# Antibody variants against a bacterial HTH-domain transcription regulator

Target, a bacterial transcription regulator with an HTH domain: MQSFNLNQTITAWSSIAENVFVPHTEEEYERLVEILDCLIDQVGEDETHPLASLMEVIGLLIENYETEHIPELEAMPSASR

Starting antibody Fv, with heavy (HC) and light (LC) chains each numbered sequentially: VH: QVQLQESGPGLVKPSETLSLTCTVSGFFTKYYGFHWVRQAPGKGLEWLGVINYEGNTYYNTPFTSRLTISVDTSKNQFSLKLSSVTAADTAVYYCARSLYDSIAHWGQGTLVTVSS VL: EIVLTQSPDFQSVTPKEKVTITCRASQSISSHLHWYQQKPDQSPKLLIKHASTLASGIPSRFSGSGSGTDFTLTINSLEAEDAATYYCQQYNSMPWTFGQGTKLEIK

The predicted pose of the binder on its target:
């Protein structure tokens, strides 16, 4: 079982935090949408791609922001689930 | 760069079905919406509906009884069928792709004329 | 359905002037509004996202503002290539709707 390494995590986080964050503003939301656009170009439909998990994480962050700020999106039939 | 291209007949007789296909040069992923928008000559843009890659749709209210949008991900295509057309359906038809809530990629549009 | 009403329908403008186009929503749409530019015989082009964010590659002379029901597109120093029809579009709720358009022509 691999244990959690706090010091290593702190160091690694500073290198990815610019691009992986919880959005609280429209500007931050839009930044994540741009990042997702780039990830889709790299990953496509390849579930084995090294960045596939990151693409899913970015997508979840975007969808959470939309749920809090664009509640009428529930009217559109959901694709995922 | 993703490209979208509409194709289909430019002339359709009244009461028949208008049928168009959009071919997309990119991937169909769960993050995209695929839209049809039309523009009658000299008029504004009219949103017709959207489909996602699983086939779930939303149609604009005036079109719910006549409009069918479908997707074929194996061909990178989505399509429009509009039944019982009249001269009022004469328009340039655009296909477009959204990423979440914004449409940044549009086809060039194709004019469909409804005439005897 | 949310109705978007633009003003003016048409405006003849002189280069280098400041141009303001408005869009009023029939109910609050927060900031869930985009602006599009459509030049003659071309597809629409996304200009402004989320009421105020410039889309990629759009010149800084374009700006957007507003929230709720009242929205404004501003062109600070009009250039000849800006002659086009401008549309607002709401994404607050389905169905998505467009304003009727504002046509700008060069004097």

All structures and binding outcomes here are computational predictions, and none has been measured.

## LC H32V

Problem. LC His32, in CDR-L1, touches target Ile70 and hydrogen-bonds to the backbone of target His69. With H32V, would the antibody hold on more firmly?

Solution. No, it is predicted to hold about as firmly, so the parent stays. Valine keeps the Ile70 contact without the hydrogen bond, suggesting that bond contributes little.

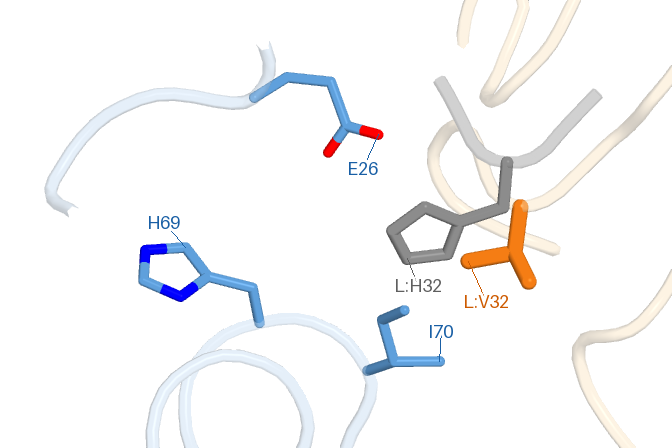
LC H32V, with the old side chain gray, the new one orange, and target Glu26, His69 and Ile70 blue. Dashes in these pictures mark polar contacts in a single prediction; the text goes by what most predictions agree on, which may be fewer bonds.

## HC E54D

Problem. HC Glu54, in CDR-H2, makes no consistent target contact. Describe how the E54D variant binds compared with the parent.

Solution. Modelled binding is much the same, and the parent stays. The shorter aspartate keeps the charge and likewise finds no partner.

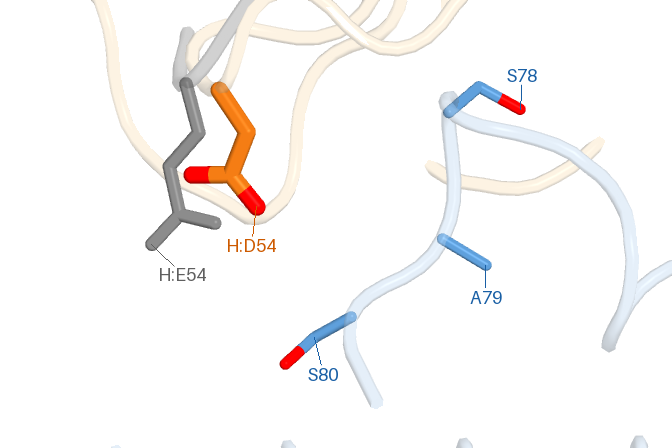
HC E54D with target Ser78, Ala79 and Ser80.

## HC Y32S

Problem. HC Tyr32, in CDR-H1, rests against target Ile40. Weaker or stronger: the antibody with Y32S?

Solution. Weaker, by prediction, so tyrosine stays. Serine loses the contact, probably leaving hydrophobic Ile40 less covered, though contacts also shift elsewhere in both antibody chains.

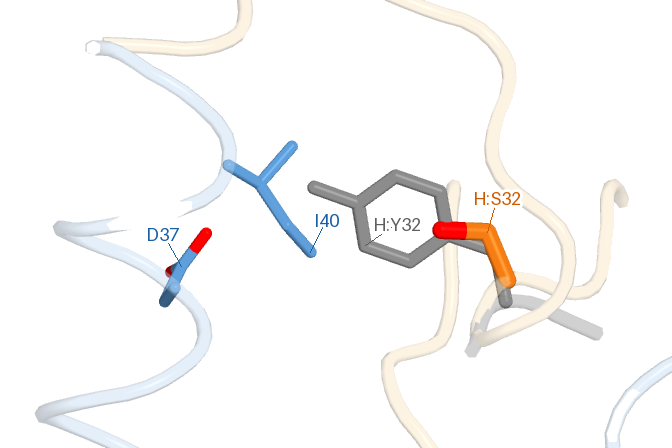
HC Y32S with target Asp37 and Ile40.

## HC Y58P

Problem. HC Tyr58, in CDR-H2, lies against target Ala75 and Pro77. Say whether Y58P raises binding.

Solution. It doesn't; computed binding is roughly flat, and the parent stays. Proline gives up both contacts, which suggests they are dispensable.

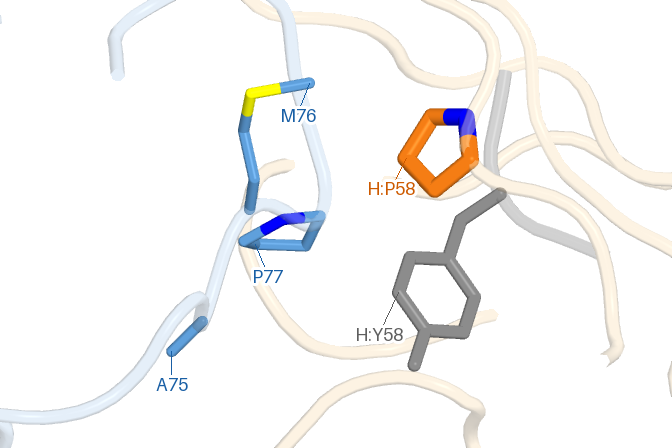
HC Y58P with target Ala75, Met76 and Pro77.

## HC N56I

Problem. HC Asn56, in CDR-H2, only grazes target Pro77. What happens to binding with N56I?

Solution. Very little in the prediction, so the mutation is dropped. Isoleucine does settle against Pro77, but extra packing on this target loop seems to earn little.

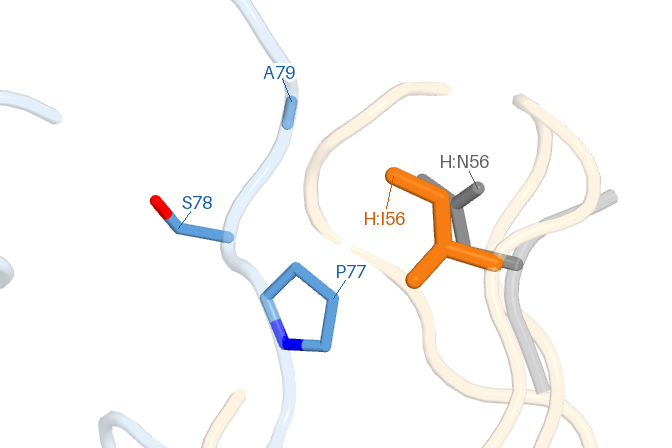
HC N56I with target Pro77, Ser78 and Ala79.

## HC D101L

Problem. HC Asp101, in CDR-H3, touches and hydrogen-bonds to target Tyr29, and sits near the similarly negative target Glu66. Is it true that D101L would leave binding unaffected?

Solution. No, predicted binding rises, and this variant becomes the parent. Leucine gives up the hydrogen bond and nestles against target Glu66, Ile70 and Leu73. Relief of charge repulsion and added hydrophobic packing probably both help.

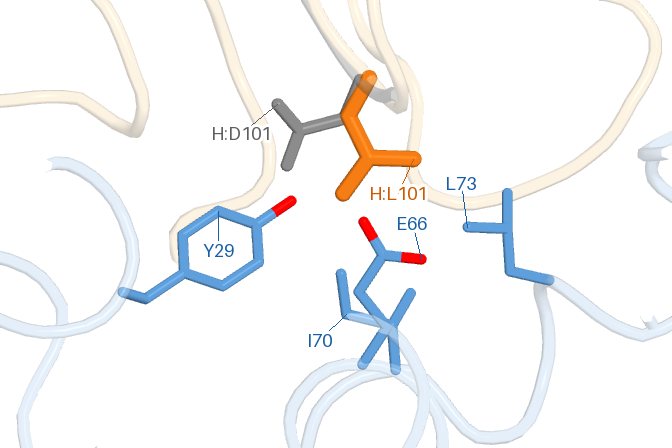
HC D101L with target Tyr29, Glu66, Ile70 and Leu73.

## HC K30D

Problem. HC Lys30, in CDR-H1, only brushes target Ser80 in this parent. Would K30D give a firmer hold?

Solution. No, the predicted hold is less firm, so lysine stays. Aspartate grazes target Ser78. Lysine forms a salt bridge with target Glu56 in the starting model, so a negative charge here may be repelled by that glutamate.

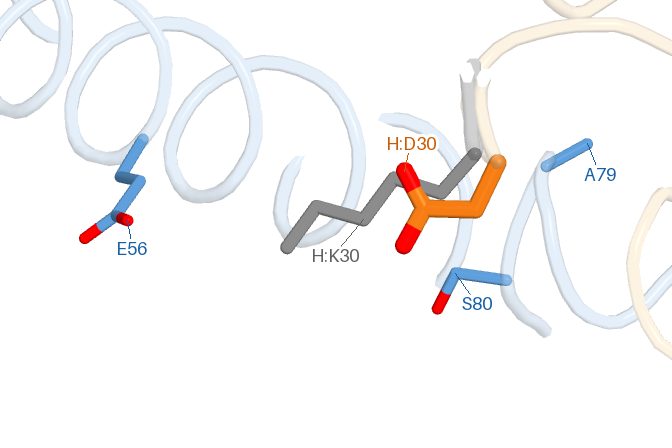
HC K30D with target Glu56, Ala79 and Ser80.

## HC F28N

Problem. HC Phe28, in CDR-H1, has only marginal contact with target Glu45. How does the F28N variant bind compared with the parent?

Solution. It is expected to bind about equally, and the parent stays. Asparagine is just as peripheral, so the aromatic ring appears unnecessary.

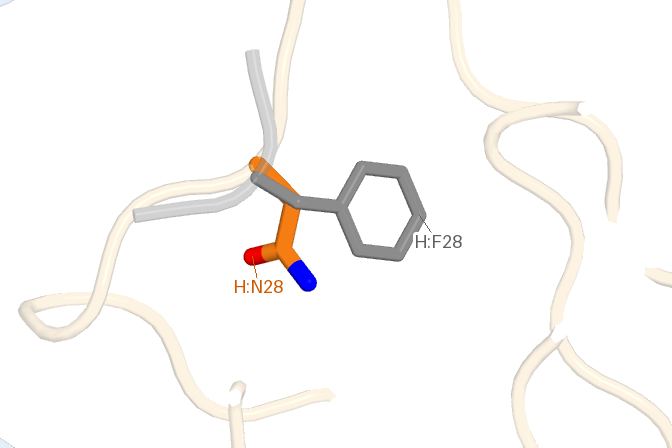
HC F28N, with no target residue near enough to draw.

## LC S93T

Problem. LC Ser93, in CDR-L3, lightly touches target Glu72. Weaker or stronger: the antibody with S93T?

Solution. Neither, as modelled, so serine stays. Threonine hydrogen-bonds to Glu72, but this may merely replace bonds that both groups otherwise make with water.

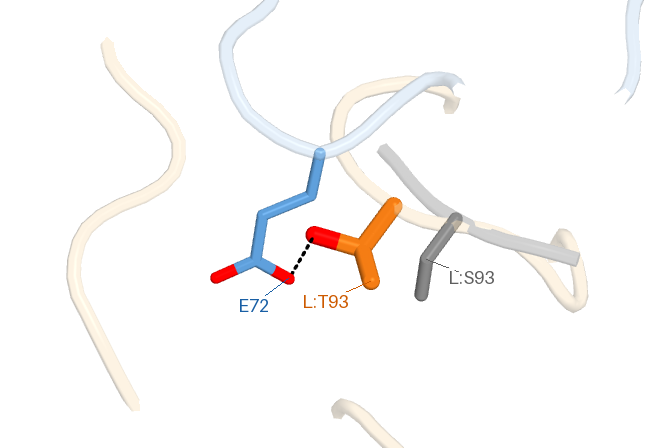
LC S93T with target Glu72.

## HC Y31N

Problem. HC Tyr31, in CDR-H1, presses against target Leu36, Ile40 and Met55. Say whether Y31N raises binding.

Solution. It doesn't; it lowers predicted binding sharply, and tyrosine stays. Asparagine still meets Leu36 and Ile40 but loses Met55. A small polar amide is probably a poor substitute for a broad ring on this hydrophobic helical patch.

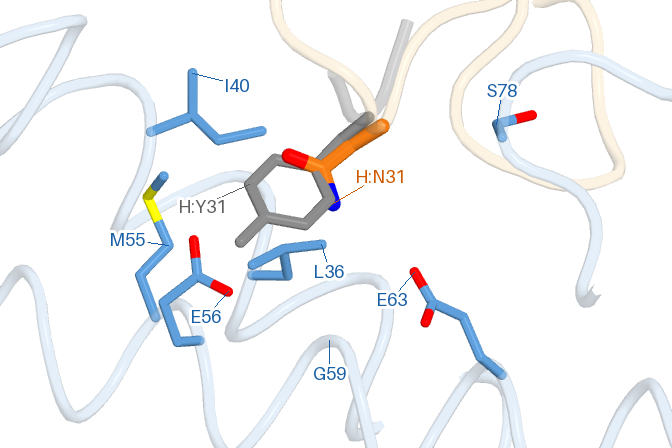
HC Y31N with target residues including Leu36, Ile40 and Met55.

## HC T29S

Problem. HC Thr29, in CDR-H1, skims target Ile40 and Gly44. What happens to binding with T29S?

Solution. It is predicted to improve, and the mutation joins HC D101L in the parent. Serine itself only grazes Ile40, but HC Phe27 now contacts that residue, and HC Lys30 gains backbone-to-backbone hydrogen bonds with target Ala79 and Ser80. Meanwhile HC Tyr58 loses target Pro77. The benefit may be indirect, with removal of a methyl group letting the loop settle differently.

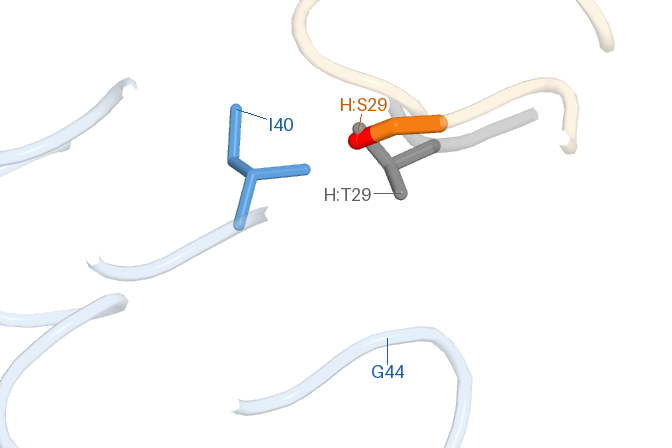
HC T29S with target Ile40 and Gly44.

## HC T57V

Problem. HC Thr57, in CDR-H2, has no lasting contact with the target. Is it true that T57V would leave binding unaffected?

Solution. Yes, computed binding is essentially unaffected, and the parent stays. Although HC Leu101 picks up contact with target Ile70, the similarly sized valine engages nothing itself.

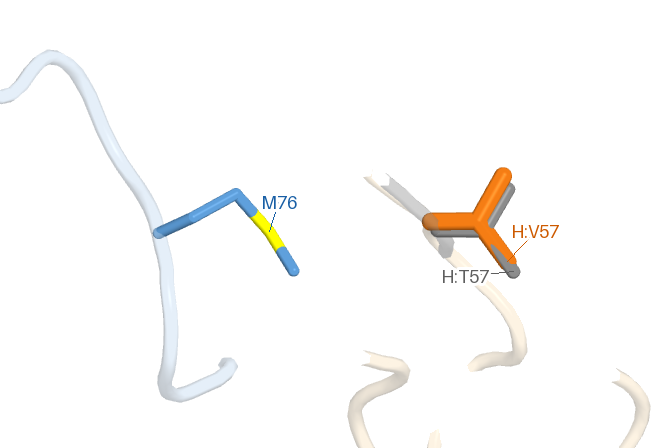
HC T57V with target Met76.

## HC L101F

Problem. HC Leu101, in CDR-H3, leans on target Glu66 in this parent. With L101F, would the antibody hold on more firmly?

Solution. No, it is predicted to hold far less firmly, so leucine stays. Phenylalanine reaches target Glu66, Leu73 and Met76, but HC Lys30 loses packing with target Ser80, and HC Asn52 with target Ser78 and Ala79. The rigid ring may be too bulky, displacing the target's tail.

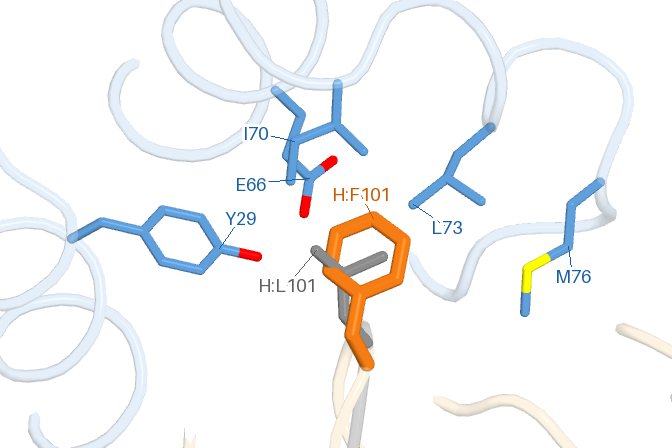
HC L101F with target Tyr29, Glu66, Ile70, Leu73 and Met76.

## HC Y100N

Problem. HC Tyr100, in CDR-H3, contacts target Leu36, Ile62, Glu63 and Glu66, and hydrogen-bonds to Glu63. Describe how the Y100N variant binds compared with the parent.

Solution. It binds much more weakly in the model and is discarded. Asparagine instead hydrogen-bonds to target Tyr29 and Glu30 and touches target Tyr29 and Val33. It seems too short to fill the space tyrosine occupies, and the new bonds do not compensate.

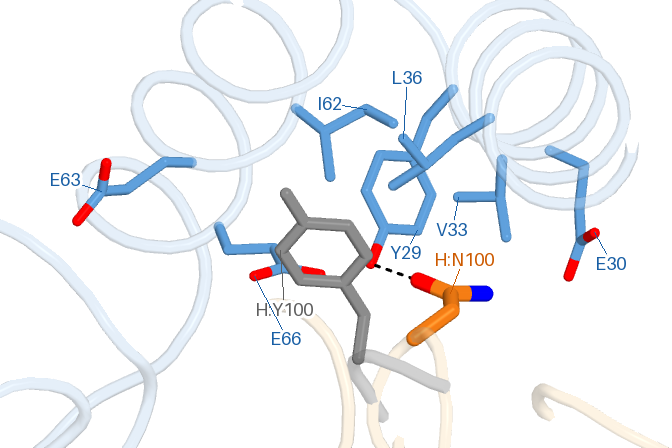
HC Y100N with target Tyr29, Glu30, Val33, Leu36, Ile62, Glu63 and Glu66.

## HC Y100R

Problem. HC Tyr100 still lies among target Leu36, Ile62, Glu63 and Glu66. Weaker or stronger: the antibody with Y100R?

Solution. Stronger, by prediction, and this variant becomes the parent. Arginine loses Glu63 but lies along target Val33, Leu36, Ile62 and Glu66, forming a salt bridge with Glu66. Its long side chain probably preserves the packing that asparagine loses while adding a complementary charge that tyrosine lacks.

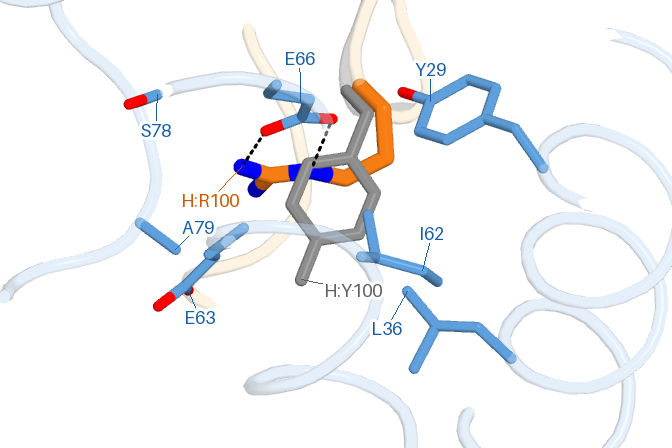
HC Y100R with target residues including Leu36, Ile62, Glu63 and Glu66.

## HC T29S, Y100R and D101L together

The best design carries these three mutations. It is predicted to bind far better than the start, with a confidently modelled interface.

Final sequence: VH: QVQLQESGPGLVKPSETLSLTCTVSGFFSKYYGFHWVRQAPGKGLEWLGVINYEGNTYYNTPFTSRLTISVDTSKNQFSLKLSSVTAADTAVYYCARSLRLSIAHWGQGTLVTVSS VL: EIVLTQSPDFQSVTPKEKVTITCRASQSISSHLHWYQQKPDQSPKLLIKHASTLASGIPSRFSGSGSGTDFTLTINSLEAEDAATYYCQQYNSMPWTFGQGTKLEIK

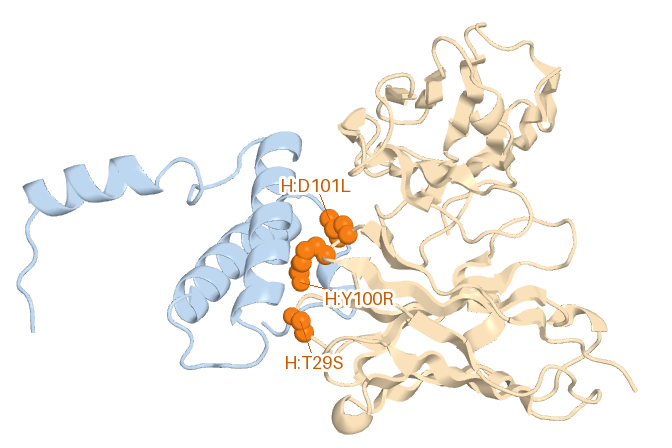
The final complex, with the target pale blue, the antibody pale orange and the mutated side chains as orange spheres.

The predictions favor an interface carried by CDR-H1 and CDR-H3, covering the target's hydrophobic helical surface while complementing its acidic residues. That means tyrosines at HC 31 and 32 around target Ile40, a long, positive arginine at HC 100 reaching target Glu66, and a medium-sized, hydrophobic leucine at HC 101. They also favor a small serine at HC 29 and lysine at HC 30, which pairs with target Glu56 in the final model.

They disfavor aspartate at HC 30 or 101, short polar side chains at HC 31, 32 or 100, and a bulky phenylalanine at HC 101. The mutations tried at HC 28, in CDR-H2 and in the light chain make little predicted difference, even when they add or remove a contact.